# Mutations at a nanobody interface with cyclopentanol dehydrogenase

The surface that this nanobody covers on bacterial cyclopentanol dehydrogenase comprises a largely nonpolar helix face, a strand near the N-terminus and the adjoining loops. All structures and effects on binding described here are computational predictions, and none has been measured.

Target sequence: MLGGAIVNISSIAGLVGHKLSNETYAASKGAVTLLTKSVAVRYAQDQVRCNSIHPCTVDTPMMRELFQDPERQRERLGEVPLGRVATARDVANAALFLASDEASFITGVGLPVDGADGVLK

Starting nanobody: EVQLVESGGGLVQAGGSLRLSCAASGSDSKILVMGWYRQAPGKQRVVVASILDTGRAAYSNSVKGRFTISRDNAKNTVYLQMNSLKPEDTAVYYCWLLDDSLGFYWGQGTQVTVSS

Predicted structure:
């Protein structure tokens, strides 16, 4: 029997409404959330797990350019209770965990990697 | 542009071994995770093994103890040592990477066929 893991990267916009995201982006990421659950149920008989990761704003070169505007920086940091945006490493660590055997009974979930951003919404 | 080139696939008898290699080129960003997916005919593509730039690795239950992932950060190359191969391991194996800009890339894949 062949098992495995599928890890989809989405965003917090796919779990909750996000006032700084446009509706088309949120709808596409919401589709990933529901697809994750459908795949998890459909392929459980093959021992395939399927989960998604939903980061808040991630510190990337593109976001650093936007953060040169102090008002945009304050808006993004103000959204995250842990007081910083996510890093690519935060996302990578979560993805590695969900793909690992330590997550062997975890399937069909959307995992926020968002410093509690989504909880306050 | 980011290119991933897999090698090392082929036909092998059950109980045998293969070593896959995958070299990444063209990335301007630091590569955080490299790994391998596999896709058997008619099945979903699933993660087999992944490894961080720190050397921390993760394996699916189906390959743990039989497969070993490693990487050479200087060469941006990831390896998969596959031992004790079973017919169920027959699949196309895809190398993939995630960089520190959340860029996700994968290669064209290499066929692994395990005969009984």
């Amino acid at each position: 029997m062949l098992g495995g893991a599928i890890v989809n990267i989405s965003s917090i916009a796919g779990l909750v409404g996000h006032k700084l995201s446009n509706e088309t982006y949120a709808a596409s990421k919401g589709a990933v959330t529901l697809l994750t659950k459908s795949v998890a149920v459909r392929y459980a008989q093959d021992q395939v797990r399927c989960n998604s990761i939903h980061p808040c704003t991630v510190d990337t070169p593109m976001m650093r350019e936007l953060f040169q505007d102090p008002e945009r920086q304050r808006e993004r940091l103000g959204e995250v209770p842990l007081g910083r945006v996510a890093t690519a490493r935060d996302v990578a660590n979560a993805a590695l965990f969900l793909a690992s055997d330590e997550a062997s009974f975890i399937t069909g979930v959307g995992l926020p990697v968002d410093g509690a951003d989504g909880v306050l919404k | 542009e980011v290119q991933l080139v897999e090698s090392g696939g082929g036909l092998v008898q059950a109980g045998g071994s293969l070593r896959l290699s995958c070299a990444a080129s063209g990335s301007d960003s630091k590569i955080l995770v490299m790994g391998w997916y596999r896709q058997a005919p008619g099945k979903q593509r699933v993660v087999v093994a992944s490894i961080l730039d720190t050397g921390r690795a993760a394996y699916s239950n189906s390959v743990k103890g039989r497969f070993t992932i490693s990487r050479d950060n200087a060469k941006n190359t990831v390896y998969l040592q596959m031992n004790s191969l079973k017919p169920e391991d027959t699949a196309v194996y895809y190398c993939w990477l995630l960089d520190d800009s959340l860029g996700f890339y994968w290669g064209q894949g290499t066929q692994v066929t395990v005969s009984s």

Numbering is sequential along each chain and follows no antibody convention. Initially, the binder's CDR loops meet the target helix from A88 to A99, with a salt bridge between binder D53 and target R89. In the framework, binder V47 makes a backbone hydrogen bond with target A5. Each candidate is built on and compared with the reference, the best design so far. All mutations are in the binder.

## R56L/L98W

Taken alone, the R56L/L98W variant is predicted to bind far less tightly than the reference, here the starting design. Binder R56 in CDR2 had rested on target L96, and binder L98 in CDR3 on target A92, but the candidate cannot be placed reliably. Tryptophan may be too bulky against the helix, although the mutations are not separated. Neither is kept.

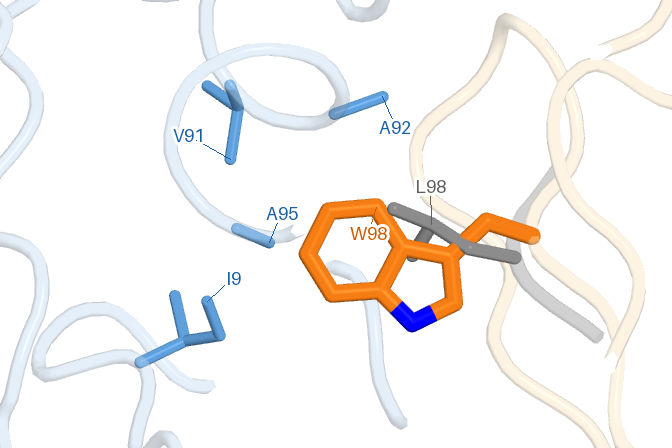
L98W near target I9, V91, A92 and A95, with the old side chain in gray, the new one in orange and target residues in blue. These views use one predicted model apiece and draw its polar contacts as dashes; a bond that most other predictions lack is treated as absent in the text.

## S50M

With S50M in place, the binder appears to outbind the reference in the prediction. The CDR2 serine only grazed target L96 and A99, whereas methionine packs against A95 and L96. A longer nonpolar side chain plausibly fills space beside the helix, outweighing losses that include the backbone hydrogen bond from binder Y59 to target D101. This candidate becomes the reference.

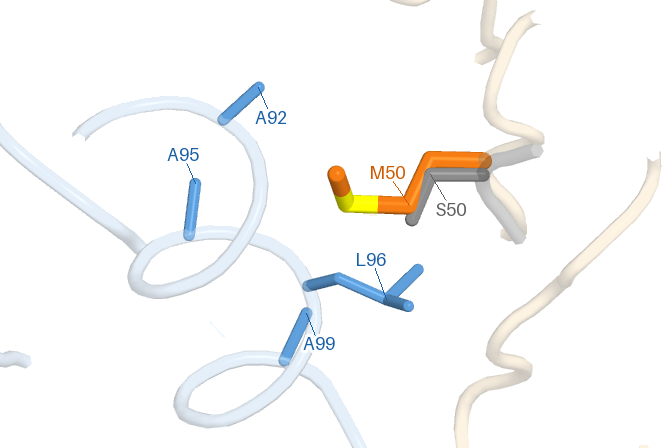
S50M beside target A92, A95, L96 and A99.

## L52F/D53E/R56K

With L52F/D53E/R56K, the binder likely ranks far below the reference in computed affinity. These CDR2 positions had covered target L96 and formed the salt bridge to R89, and no dependable complex emerges after the change. The charges are conserved, so altered size or reach may be responsible. The set is discarded.

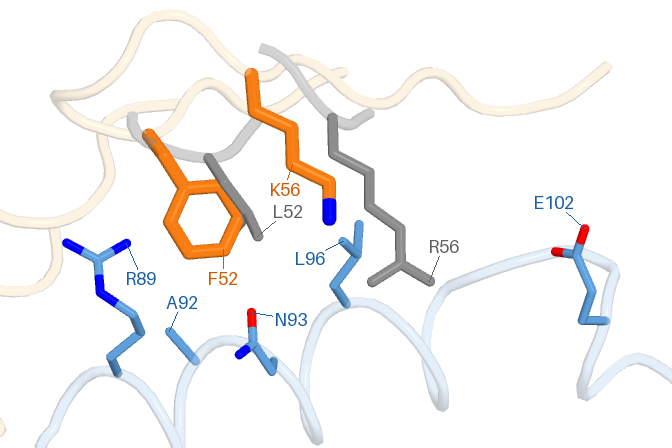
L52F and R56K near target R89, A92, N93 and L96.

## M50Y/L52V/D53W

The M50Y/L52V/D53W variant is expected to bind much less tightly than the reference. Binder M50 and L52 had both contacted target L96, and the candidate again lacks a credible binding mode. Tryptophan cannot replace the charge that paired D53 with target R89, but the other mutations may also contribute. The reference stands.

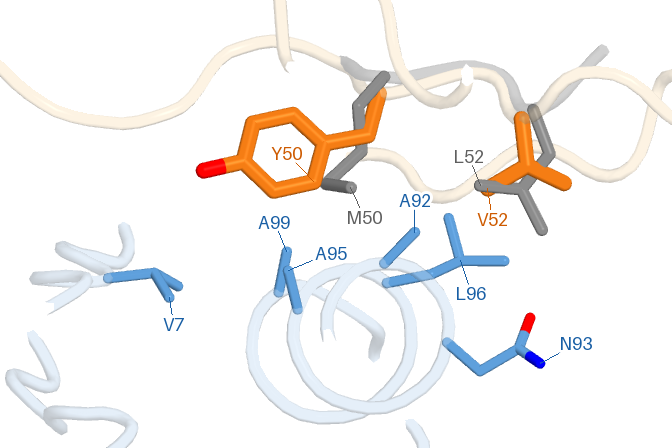
M50Y and L52V near target A92, A95, L96 and A99.

## A57V/Y59L/L102F

With A57V/Y59L/L102F in place, the modelled binder appears to outbind the reference. In CDR3, F102 retains the leucine's contacts with target V58, A88 and V91 and also reaches T60. CDR2 positions 57 and 59 remain marginal to the interface, while binder A58 gains contact with target A99 and binder N61 hydrogen-bonds to target D101. No single mutation can be credited, and all three are carried forward.

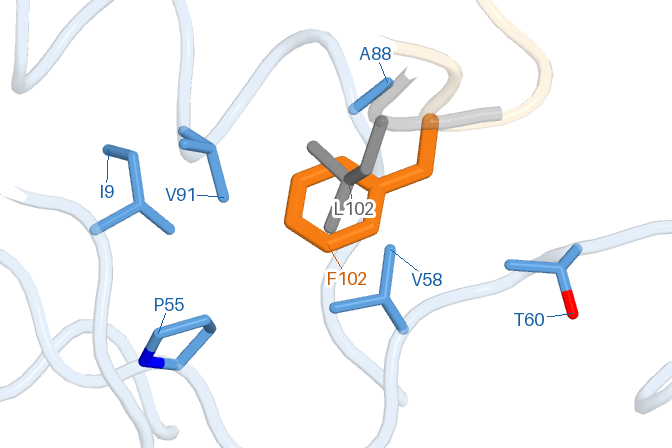
L102F among target V58, T60, A88 and V91.

## V33L/M50F

With V33L/M50F, the binder likely ranks above the reference in predicted affinity. In CDR1, L33 sits on target A92 as valine did. F50 covers target A99 in addition to A95 and L96, and binder L98 now reaches target V91. The broad ring plausibly suits a surface of small alanines, although L33 may share the credit. This candidate becomes the reference.

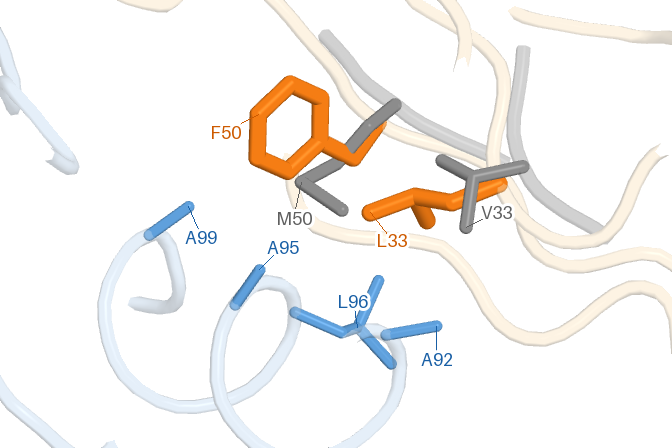
M50F and V33L against target A92, A95, L96 and A99.

## F102L

Taken alone, the F102L variant may well bind as tightly as the reference, according to the prediction. Leucine gives up target T60 but keeps V58, A88 and V91. Either nonpolar side chain therefore seems adequate, and the ring is unlikely to explain the earlier gain by itself. F102 is retained.

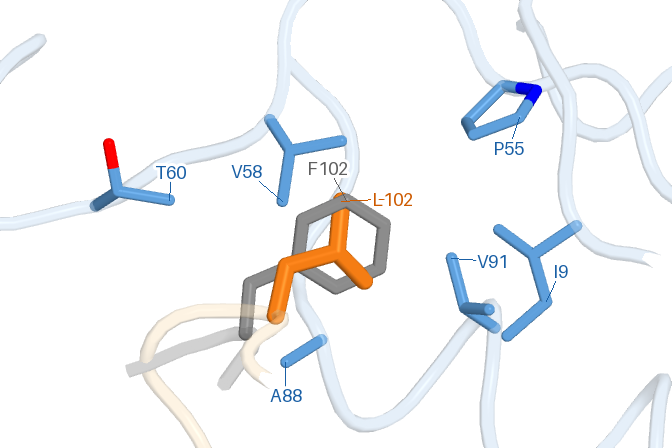
F102L among target V58, T60, A88 and V91.

## F50V

With F50V in place, the binder is predicted to underperform the reference. Valine reaches target L96 but loses A95 and A99, and binder L98 no longer packs against target V91. This isolated mutation suggests that position 50 needs size as well as nonpolar character. F50 stays.

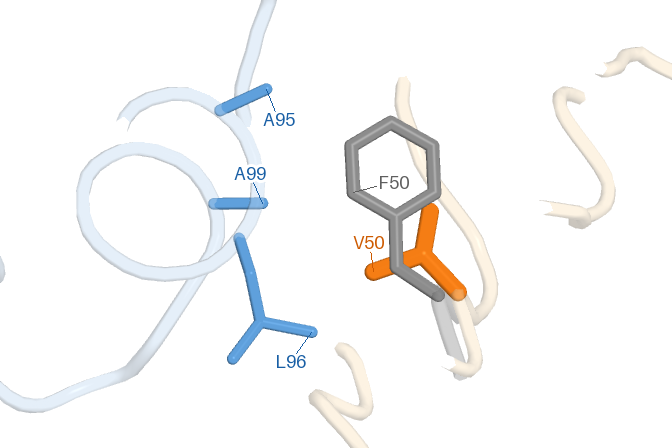
F50V facing target A95, L96 and A99.

## F50D/F104N

With F50D/F104N, the binder likely ranks below the reference in modelled affinity. Aspartate only skims the helix that F50 covered, and N104 in CDR3 loses the phenylalanine's contact with target I9. Binder F102 also shifts from target V58 and T60 to T57 and T87. A short, charged side chain probably suits the nonpolar helix poorly, though both mutations remove packing. Neither is adopted.

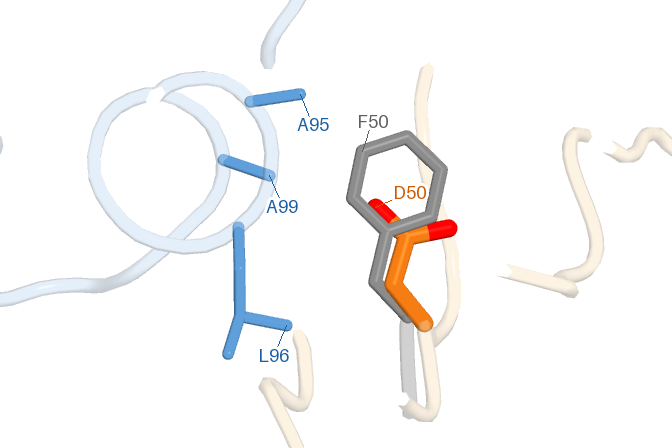
F50D facing target A95, L96 and A99.

## K30S/R56G/D100E

The K30S/R56G/D100E variant is expected to bind about as tightly as the reference. K30S in CDR1 removes a positive charge near target R89, while R56G gives up most of the contact with target L96. Binder position 100 stays peripheral. Either these changes matter little, or relief of repulsion offsets lost packing. The reference is unchanged.

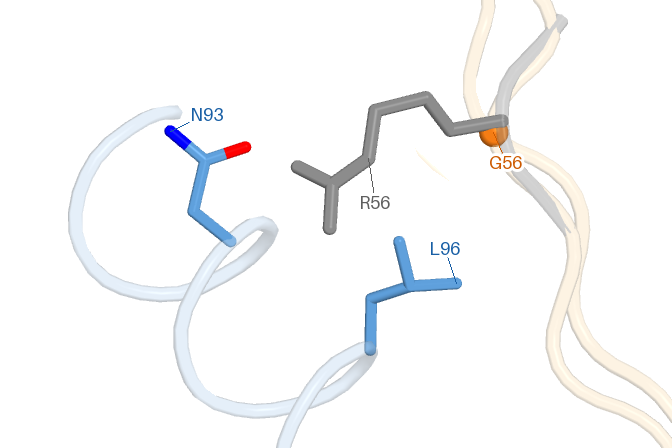
R56G near target N93 and L96.

## F50S/F102L

With F50S/F102L in place, the binder appears to underperform the reference in the prediction. Serine scarcely reaches the helix that F50 covered, and L102 again loses target T60. Because F102L alone was neutral, F50S is the likelier cause, and a new contact between binder L33 and target L96 does not compensate. The pair is rejected.

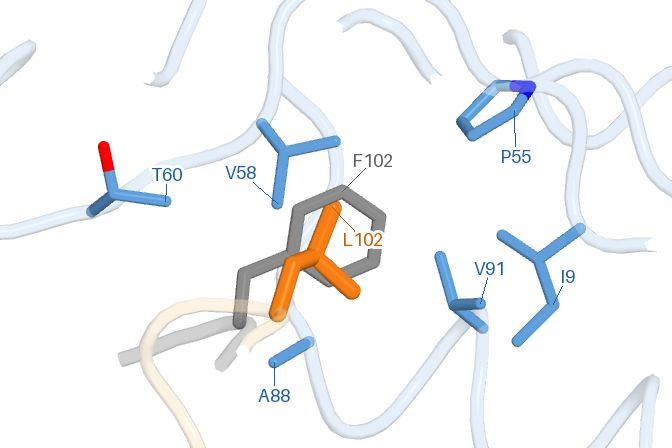
F102L beside target V58, T60, A88 and V91.

## L32T/D100Y/F104R

With L32T/D100Y/F104R, the binder likely ranks alongside the reference in computed affinity. In CDR1, T32 keeps target A88 and A92 and exchanges packing against R89 for a hydrogen bond. Binder Y100 also hydrogen-bonds to R89, and binder R104 preserves the contact with target I9. The new polar bonds bring no evident net gain, perhaps because they replace bonds to water. These mutations are not kept.

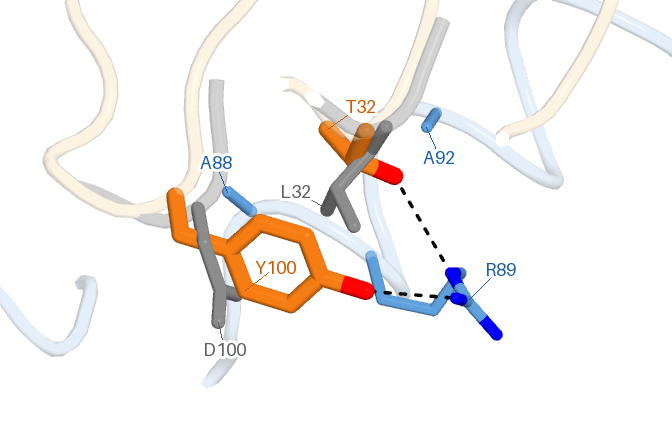
L32T and D100Y near target A88, R89 and A92.

## A58Y

Taken alone, the A58Y variant is predicted to bind less tightly than the reference. The CDR2 alanine lay against target L96, A99 and S100. Tyrosine keeps the latter two and hydrogen-bonds to the backbone of A99, but loses L96. A small side chain probably lets the binder sit closer to the end of the helix. A58 is retained.

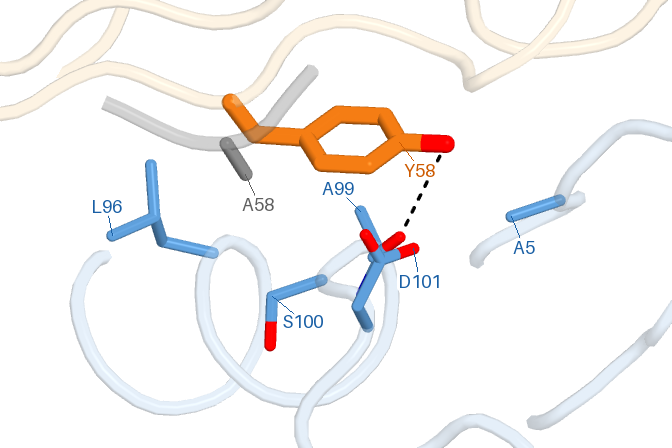
A58Y near target L96, A99, S100 and D101.

## L32W/V57A/L98M

With L32W/V57A/L98M in place, the modelled binder appears to underperform the reference. W32 keeps target A88 and R89 but loses A92, whereas positions 57 and 98 contact the same residues as before. Binder S62 loses its hold on target L2, and binder D100 gains a salt bridge with target R64. Tryptophan may fit the helix poorly, but its effect is not isolated. The reference stands.

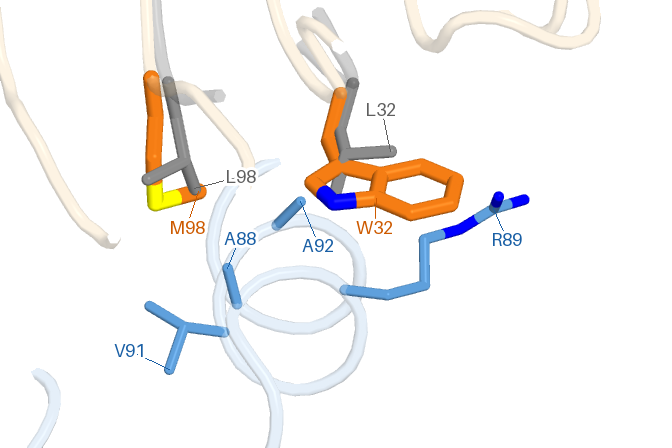
L32W and L98M near target A88, R89, V91 and A92.

## F50S/S101D/F102L

With F50S/S101D/F102L, the binder likely ranks below the reference in predicted affinity. In CDR3, D101 keeps the serine's contact with target P61 and adds a salt bridge to target R64. However, S50 again leaves the helix largely uncovered, and L102 loses target T60. The added charge pair does not rescue F50S/F102L, and the candidate is set aside.

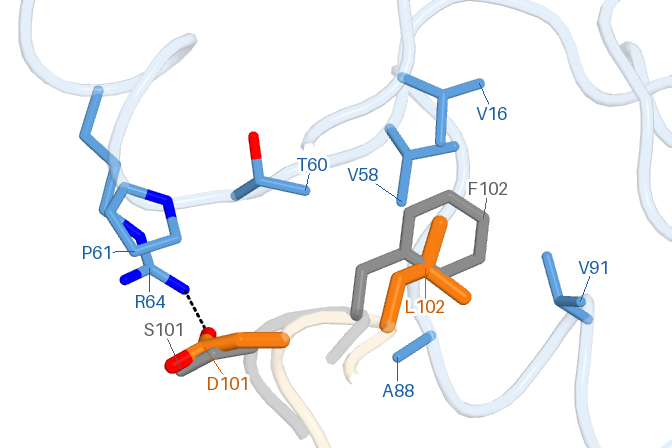
F102L and S101D near target V58, T60, P61, R64 and V91.

## W96Y

Taken alone, the W96Y variant may well bind less tightly than the reference, as modelled. The tryptophan at the base of CDR3 only brushed target I9, and tyrosine makes no persistent contact. So small a change does not explain the outcome, though W96 might support the loop's shape. It is retained.

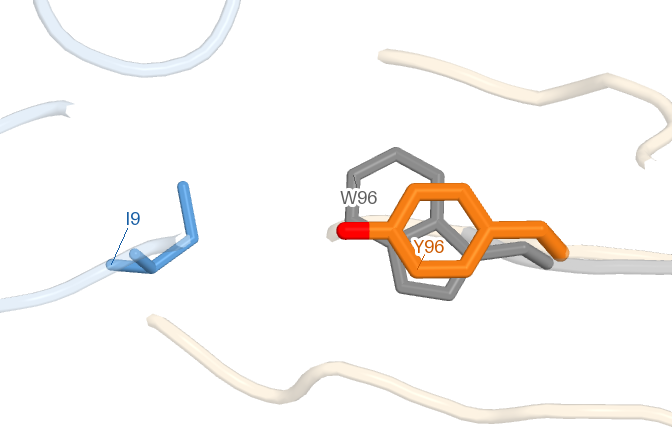
W96Y near target I9.

## V57I/D99Y

With V57I/D99Y in place, the binder is predicted to match the reference. Binder positions 57 and 99 only graze target L96 and A88, respectively, both before and after mutation. The added bulk apparently finds little surface to cover, and the reference is unchanged.

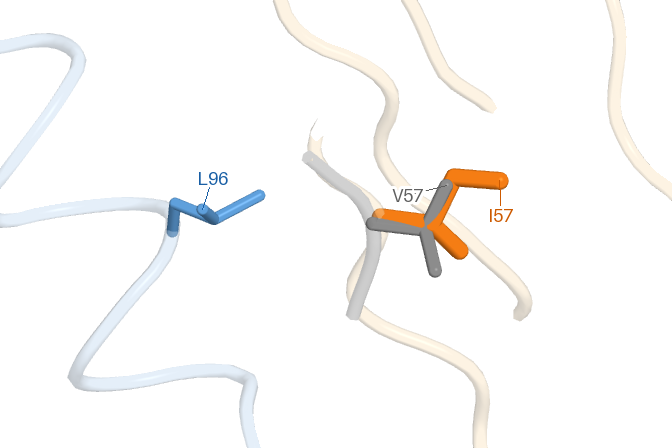
V57I near target L96.

## The resulting design

The best design carries V33L/S50F/A57V/Y59L/L102F. It is predicted to bind far better than the starting nanobody, and its interface is modelled with confidence.

Final sequence: EVQLVESGGGLVQAGGSLRLSCAASGSDSKILLMGWYRQAPGKQRVVVAFILDTGRVALSNSVKGRFTISRDNAKNTVYLQMNSLKPEDTAVYYCWLLDDSFGFYWGQGTQVTVSS

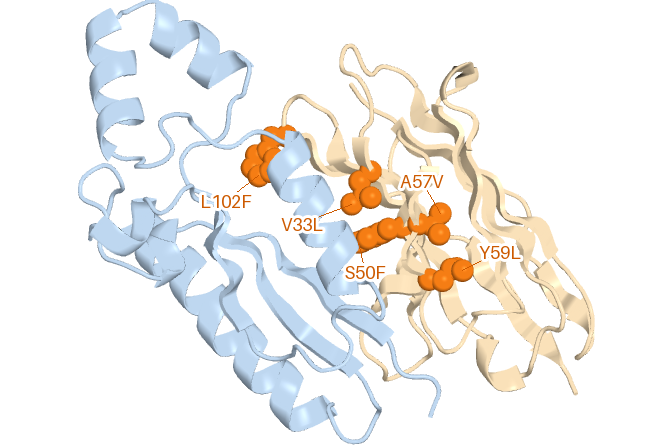
The whole final complex, with the target in pale blue, the binder in pale orange and side chains that differ from the start as orange spheres.

## What the target asks of a binder

The predictions favor close nonpolar coverage of the target helix. The clearest preference is at binder position 50, where a large hydrophobic side chain, phenylalanine in the best design, covers target A95, L96 and A99. Valine, serine and aspartate all appear in candidates with weaker predicted binding. Nearby, binder position 58 favors alanine over tyrosine, while position 102 accepts leucine or phenylalanine against target V58, A88 and V91. Binder W96 is best kept, although the reason is unclear.

Binder leucines 32, 33, 52 and 98 complete the helix coverage, and binder D53 pairs with target R89. Their individual contributions are unresolved, but candidates with aromatic residues at 32, 52, 53 or 98 are all predicted to bind worse, so bulk there warrants caution. Binder Q44, V46 and V47 provide framework contacts along the target strand, and binder K64 pairs with target D101, though none of these is tested by mutation.

Binder positions 30, 56, 57, 99, 100 and 104 tolerate at least some substitutions. Extra hydrogen bonds or salt bridges at the margins show no net predicted benefit, and the predictions disfavor trading helix packing for them.